The target was a response regulatory domain-containing protein.

Target sequence: MEKKLLVIDDNDEYRGLMLQYFSGKGYIVDAVCSGRQGVEKALLGRPDIIILDAMMPRFSGVEVLRELQVDELTSSIPVLLVSGHAFDDGIKTLFCLEPNCADFLPKSADLAPLHRKIEECLSKW

Starting nanobody, numbered sequentially along the chain: QVQLVESGGGLVQAGGSLRLSCAASGRTSSIYSMGWFRQAPGKERESVAAINLLRGRTHYADSVKGRFTISRDNSKNTVYLQMNSLKPEDTAVYYCAALALRPGGSGGYDIYWGQGTQVTVSS

Predicted complex (target, then binder):
Amino acid sequence: MEKKLLVIDDNDEYRGLMLQYFSGKGYIVDAVCSGRQGVEKALLGRPDIIILDAMMPRFSGVEVLRELQVDELTSSIPVLLVSGHAFDDGIKTLFCLEPNCADFLPKSADLAPLHRKIEECLSKW
Amino acid sequence: QVQLVESGGGLVQAGGSLRLSCAASGRTSSIYSMGWFRQAPGKERESVAAINLLRGRTHYADSVKGRFTISRDNSKNTVYLQMNSLKPEDTAVYYCAALALRPGGSGGYDIYWGQGTQVTVSS
Repeated sequence: MEKKLLVIDDNDEYRGLMLQYFSGKGYIVDAVCSGRQGVEKALLGRPDIIILDAMMPRFSGVEVLRELQVDELTSSIPVLLVSGHAFDDGIKTLFCLEPNCADFLPKSADLAPLHRKIEECLSKW
Repeated sequence: QVQLVESGGGLVQAGGSLRLSCAASGRTSSIYSMGWFRQAPGKERESVAAINLLRGRTHYADSVKGRFTISRDNSKNTVYLQMNSLKPEDTAVYYCAALALRPGGSGGYDIYWGQGTQVTVSS
């Protein structure tokens, strides 16, 4: 059964990397460049998991988390936050305070750790 | 700009209680969450508790679960840390931190820190 992945990230290079990598792994991948588009695609597409950039213009990653949480159609979808900034584990607790936030990971050109976390989340949800 | 001022630290004997306060001022409407961190001599700073200001969701370090409670007062832009059943291991400088979202569609954030308040738990 093919899993649906929604990527919400305003960085064109990272979005392209994720599209190529996860499509090659057999995911149905949808990718959008803004938080507003992300909420709309989550409602319409009903993805199995969302990869969400913490830093986006106009509608930040934590604001997207909150919006997804209040809507019954999207509140059960697990979200993995990603950021290009390295944070220690303590600082991550200030970001990931919504029930739908499954983890907070650094962005990397090596997508294997993210792929493993995605499969962990999908097996548990 | 956000400024954070901690208060309530002091000396207390083991088994006792203290209540820390962190008052936020400035652009407080931009604050998404606040938390308490602590640093003992010779150790790295660690997270103690955090709270989401809009919905009041909380997170606690395992070492303090059941003993510490983070809470907020919406009218005073203040968060509190109620520390019960204190142990000598809780001795540290306690810092308040706030995660603030940048206005104007930048998508960024800032993290603000207070000056710290000393908590000393005697045996």

All the structures and binding effects described here came from computation, not from experiment.

## Step 1: Gly35

The first edit put phenylalanine in place of the binder's Gly35, a CDR1 residue that only grazed target Leu94. The modelled interaction became far weaker, and no reliable binding pose emerged. There was probably no room for a ring here.

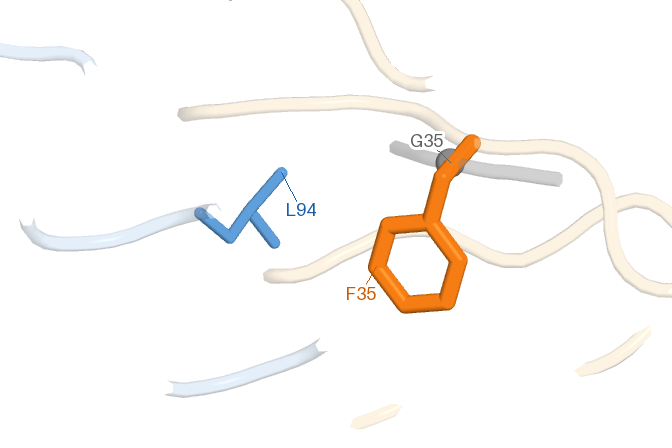
Phenylalanine in place of Gly35, near target Leu94, with the old residue gray, the new one orange and the target blue. Here and below, any dashes link polar atoms that lie close in one sampled model; the discussion ignores those that don't recur across predictions.

## Step 2: Ser106

Next came glycine in place of Ser106, in CDR3, which brushed target Met56, Pro57 and Arg58. Predicted strength was essentially unchanged, and the parent sequence, the best design so far, stayed. Glycine still skimmed the latter two, and binder Arg45 gained a salt bridge to target Asp88. The serine side chain apparently contributed little.

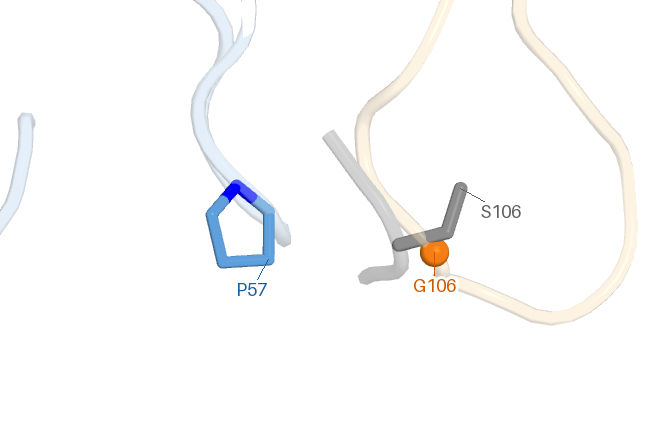
Glycine in place of Ser106, beside target Pro57.

## Step 3: Leu53 and Ile111

This step put methionine in place of Leu53, which had no lasting target contact, and phenylalanine in place of Ile111, a CDR3 residue resting against target Ile91. The modelled interaction got stronger, and both edits were kept. Met53 found no steady partner either, but Phe111 reached target Phe87, Ile91 and Phe95. The ring plausibly filled this hydrophobic patch better, though this step alone could not separate the edits.

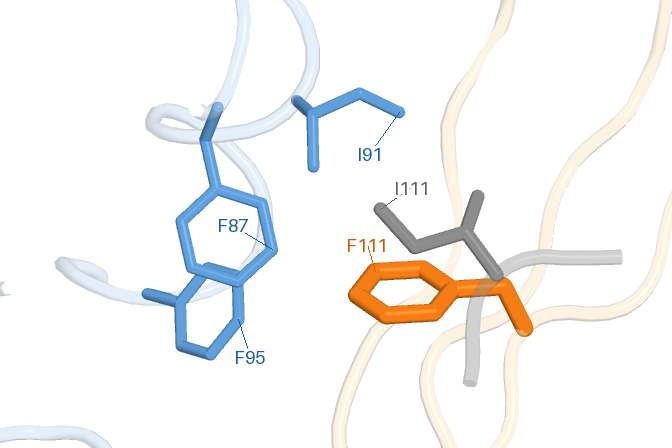
Phenylalanine in place of Ile111, with target Phe87, Ile91 and Phe95.

## Step 4: His59, Leu99 and Gly107

The binder received glutamine in place of His59, threonine in place of Leu99 and arginine in place of Gly107. On the target, the histidine had touched Thr93, the leucine Leu94 and Phe95, and the glycine, faintly, the loop around Pro57.

The modelled interaction weakened sharply. Gln59 hydrogen-bonded to the target's Cys96 backbone, Thr99 kept leucine's partners, and Arg107 formed a salt bridge with target Asp10, while binder Tyr32 lost target Arg66 and Glu98. A small polar threonine may have suited its hydrophobic neighbours poorly, but no edit could be singled out.

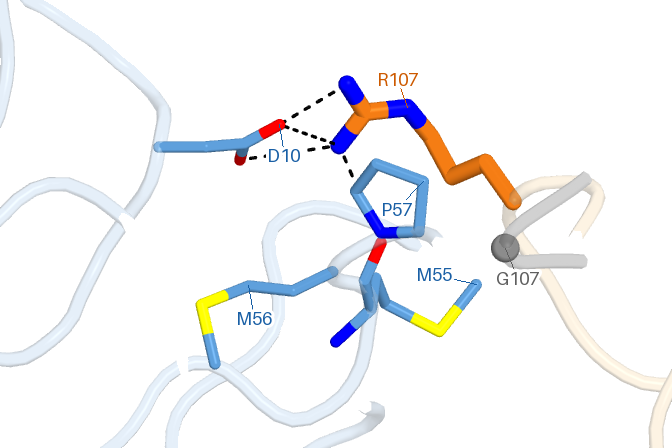
Arginine in place of Gly107, with target Asp10, Met55 and Pro57, the old binder laid onto the new pose.

## Step 5: Arg55 and Leu99

Leucine went in place of Arg55, which had a salt bridge to target Glu98, and isoleucine in place of Leu99, which lay against target Leu94 and Phe95. The result was a weaker modelled interaction. Ile99 kept those neighbours, but the salt bridge vanished, and binder Tyr32 again lost target Arg66 and Glu98. The missing charge or the altered branching could have been responsible.

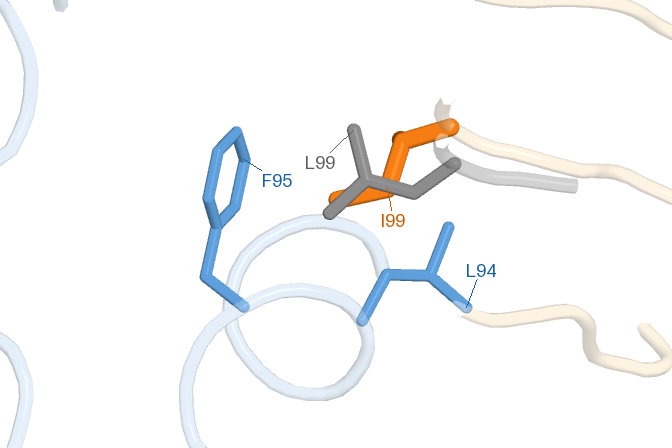
Isoleucine in place of Leu99, with target Leu94 and Phe95.

## Step 6: Tyr32

Here the edit was arginine in place of Tyr32, a CDR1 residue that contacted target Val62, Arg66 and Phe95 and hydrogen-bonded to Glu98. The modelled interaction got much weaker, leaving no trustworthy pose. The site likely needed the ring, and a positive charge beside target Arg66 may have added repulsion.

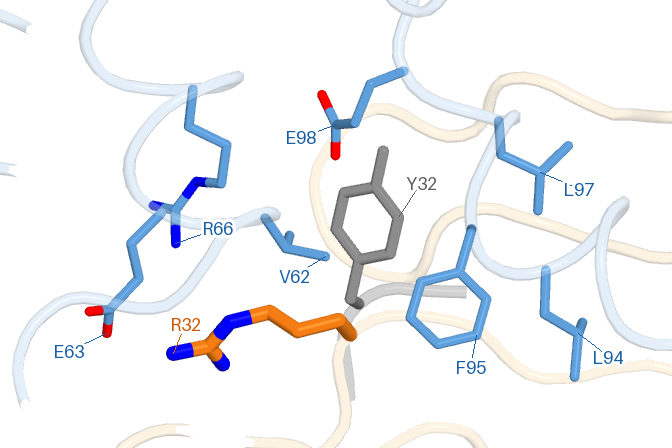
Arginine in place of Tyr32, among target Val62, Arg66, Phe95 and Glu98.

## Step 7: Leu101

Phenylalanine was tried in place of Leu101, which sat against target Val62 and Glu63. This made the modelled interaction far weaker. The ring kept those contacts and reached target Arg66, but binder Arg55 lost its salt bridge to target Glu98. The extra bulk may have disturbed the neighbouring charged residues.

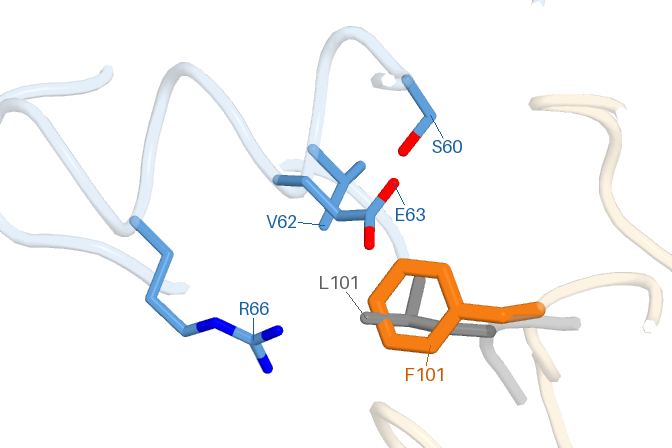
Phenylalanine in place of Leu101, with target Val62, Glu63 and Arg66.

## Step 8: Ile51, Ser106 and Phe111

This step combined phenylalanine in place of Ile51, valine in place of Ser106 and methionine in place of Phe111. Ile51 had grazed target Leu97, Ser106 had shared a backbone hydrogen bond with target Arg58, and Phe111 had covered the patch around target Ile91. The modelled interaction weakened greatly, and without a dependable pose, contacts could not explain why.

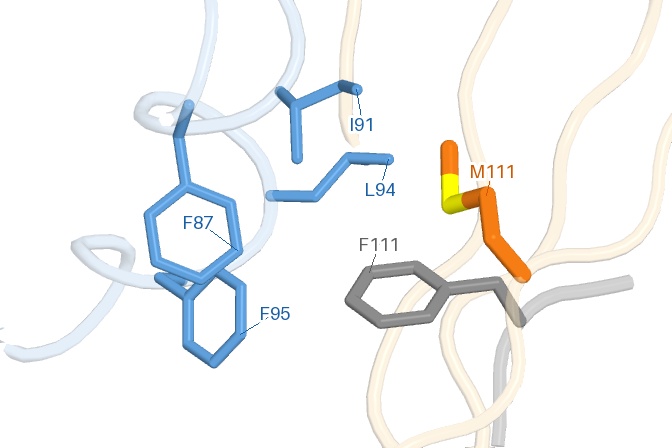
Methionine in place of Phe111, with target Phe87, Ile91, Leu94 and Phe95.

## Step 9: Phe111

Isoleucine returned in place of Phe111, whose ring touched target Phe87, Ile91 and Phe95. The modelled interaction got weaker. Isoleucine merely brushed target Leu94, and binder Tyr32 and Tyr109 also lost contacts. Because binder Met53 remained, this reversal pointed to the ring as the source of the gain in step 3.

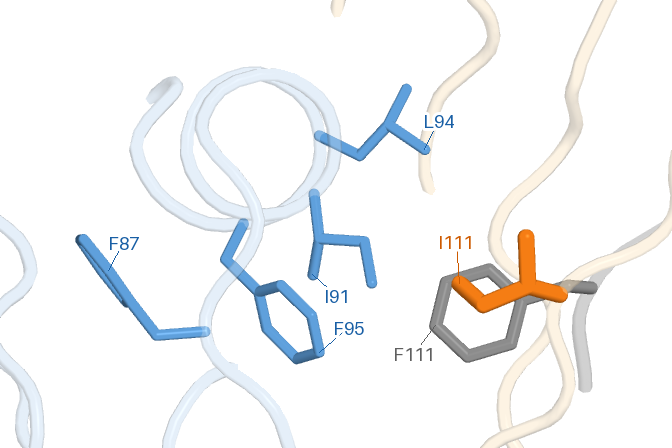
Isoleucine in place of Phe111, with target Phe87, Ile91, Leu94 and Phe95.

## Step 10: Ser33

Glutamate went in place of Ser33, which nestled against target Leu94 and hydrogen-bonded to its backbone. A far weaker modelled interaction followed, with no credible pose. Glutamate was probably too long, and its charged side chain could not donate a hydrogen bond as serine's could.

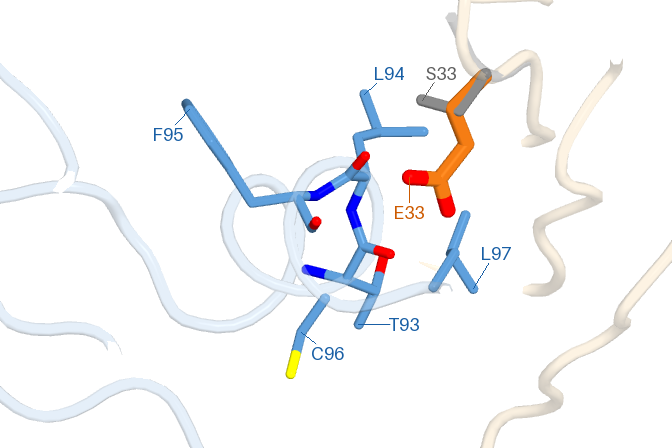
Glutamate in place of Ser33, near target Thr93 through Leu97, the variant laid onto the earlier design's pose.

## Step 11: Tyr32 and Arg57

Arginine in place of Tyr32 came up again, now with threonine in place of Arg57. The tyrosine had engaged target Val62, Arg66, Phe95 and Glu98, and the old arginine had lain along target Leu97, Glu98 and Pro99. The modelled interaction was much weaker, its pose unresolved. The edit at 32 had done that alone, so little could be learned about threonine.

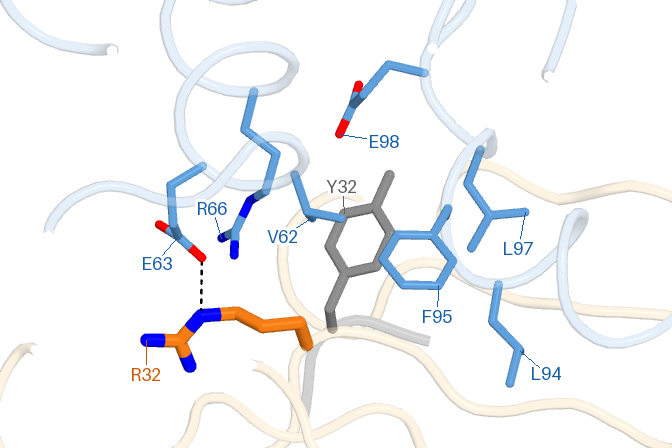
Arginine in place of Tyr32, with target Val62, Arg66, Phe95 and Glu98.

## Step 12: Asn52

In CDR2, glutamate went in place of Asn52, which hydrogen-bonded to target Glu98 and the Leu97 backbone. The modelled interaction strengthened, giving a new parent sequence. Glu52 stayed against target Leu97 and formed a salt bridge with target Arg66, which apparently outweighed the like charge of nearby Glu98. That target glutamate lost its hydrogen bond to binder Tyr32 and switched its salt bridge from binder Arg55 to Arg57.

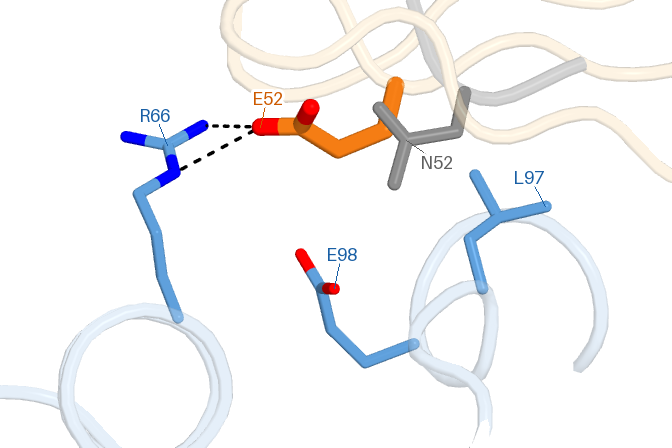
Glutamate in place of Asn52, with target Arg66, Leu97 and Glu98.

## Step 13: Arg57

Then came tyrosine in place of Arg57, which now paired with target Glu98 and touched Pro99. The modelled interaction grew stronger, and the edit was carried forward. The ring lay across target Gln69, Leu97, Glu98 and Pro99, and binder Tyr32 regained its hydrogen bond to target Glu98. Broad, flat contact seemed worth more here than the salt bridge.

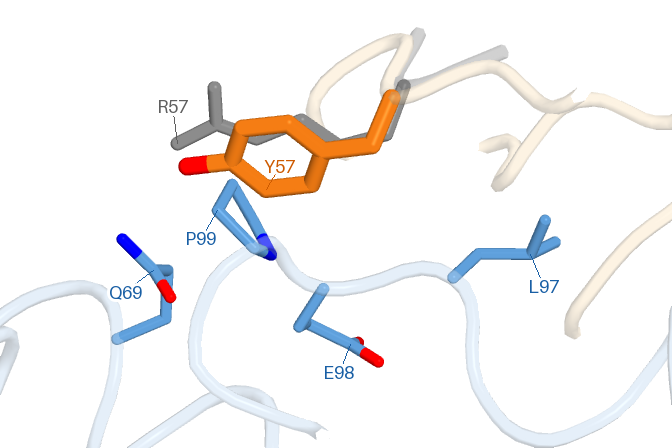
Tyrosine in place of Arg57, with target Gln69, Leu97, Glu98 and Pro99.

## Step 14: Tyr32 and Leu54

Isoleucine went in place of both Tyr32 and Leu54. Each had touched target Arg66, and the tyrosine also reached target Val62, Phe95 and Glu98. The modelled interaction came out weaker. Ile54 kept its contact, while Ile32 held target Val62 and a hydrogen bond to Arg66 but lost Phe95 and Glu98. Losing the ring and hydroxyl was the likelier cause, though it was not isolated.

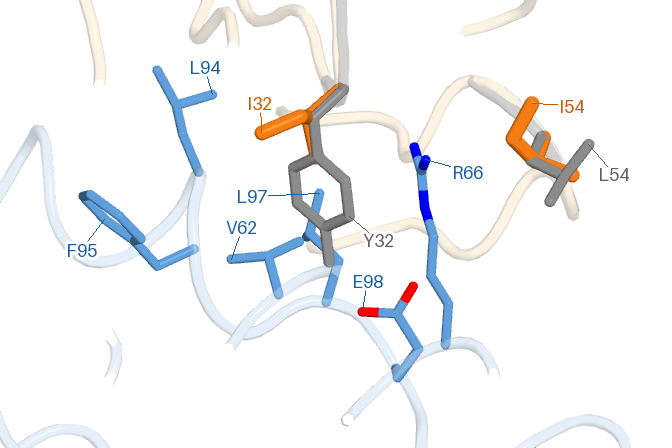
Isoleucine in place of Tyr32 and Leu54, with target Val62, Arg66, Phe95 and Glu98.

## Step 15: Arg55 and Tyr57

The edits were asparagine in place of Arg55, by now just skimming target Val70, and valine in place of Tyr57, which covered target Gln69 and Leu97 through Pro99. Together they left the modelled interaction far weaker. Both new residues made only glancing contact, and binder Tyr32 lost hydrogen bonds. Valine was probably too short, although asparagine may have contributed.

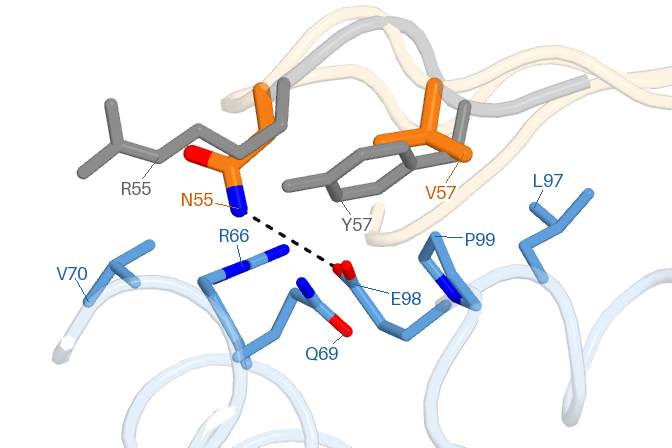
Valine in place of Tyr57 and asparagine in place of Arg55, with target Gln69, Val70 and Leu97 through Pro99.

## Step 16: Ser106

Glycine in place of Ser106 was tried on the current parent sequence, where serine lightly touched target Pro57. The modelled interaction held about level, and serine stayed. Glycine made the same faint contact, again suggesting a dispensable side chain.

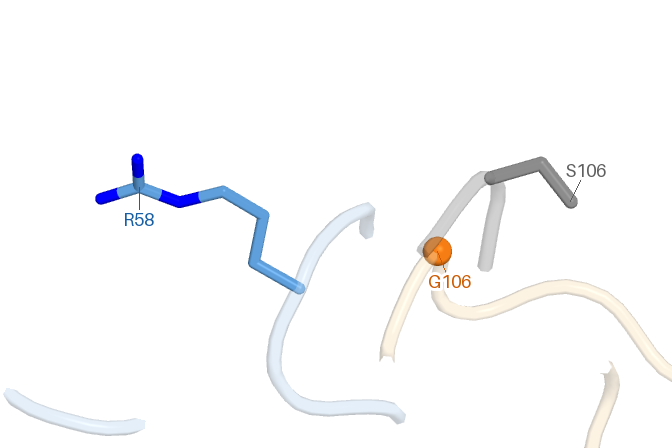
Glycine in place of Ser106, beside target Arg58.

## Step 17: Ser33

Proline went in place of Ser33, still hydrogen-bonded to the target's Leu94 backbone. The modelled interaction became much weaker. Proline pressed against target Leu94 and Leu97, but the hydrogen bond disappeared, and binder Ser47 lost target Thr93. As with glutamate, the site appeared to need a small hydrogen-bond donor.

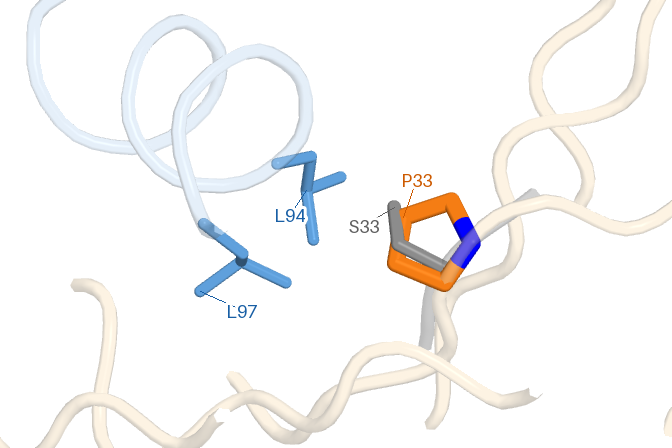
Proline in place of Ser33, with target Leu94 and Leu97.

## Step 18: Ala50, Gly105 and Gly107

The binder received serine in place of Ala50, leucine in place of Gly105 and arginine in place of Gly107. Ala50 had touched target Leu97, Gly105 had shared a backbone hydrogen bond with target Arg58, and Gly107 had grazed target Ala54 through Pro57.

The modelled interaction got stronger, and all three edits were kept. Ser50 hydrogen-bonded to the target's Thr93 backbone, and Leu105 leaned on target Arg58 as binder Gly104 took over the backbone bond. Arg107 formed a salt bridge with target Asp10 and hydrogen-bonded to the Met55 backbone. It had done both in step 4, with the opposite outcome, so credit belonged only to the combination.

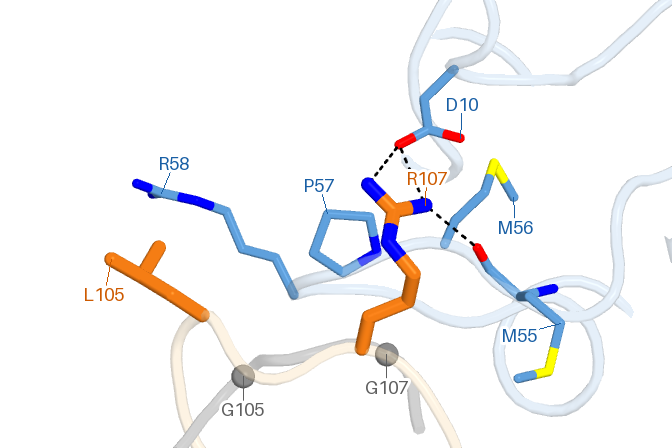
Arginine in place of Gly107 and leucine in place of Gly105, with target Asp10 and Met55 through Arg58.

## What the predictions favored

Step 18 gave the best design, with a confident pose and a modelled interaction far stronger than at the start. It carried Ser50, Glu52, Met53, Tyr57, Leu105, Arg107 and Phe111.

Final sequence: QVQLVESGGGLVQAGGSLRLSCAASGRTSSIYSMGWFRQAPGKERESVASIEMLRGYTHYADSVKGRFTISRDNSKNTVYLQMNSLKPEDTAVYYCAALALRPGLSRGYDFYWGQGTQVTVSS

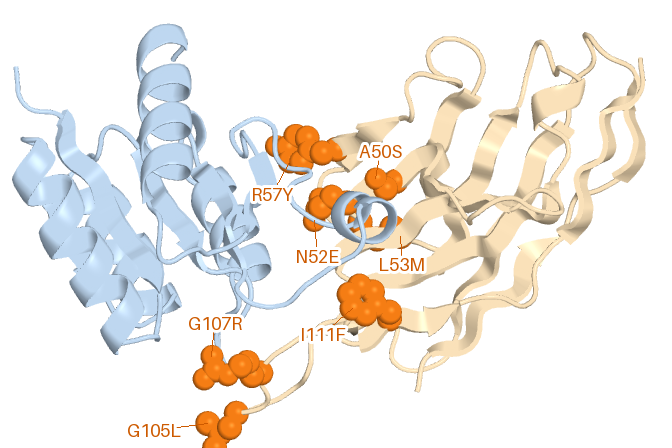
The final complex, with the target pale blue, the binder pale orange and side chains that differ from the start as orange spheres.

The predictions favored aromatic rings on the binder: Phe111 on the target's hydrophobic Phe87, Ile91 and Phe95, Tyr32 against target Arg66 and Glu98, and Tyr57 across target Leu97 through Pro99. They also favored an acid at binder position 52 facing target Arg66, a small hydrogen-bond donor at 33, and leucine over phenylalanine at 101. Support for binder Ser50, Leu99, Leu105 and Arg107 came only from combined edits. They disfavored bulk at binder positions 35 and 101, glutamate or proline at 33, arginine at 32, and trading any of those rings for a smaller aliphatic side chain.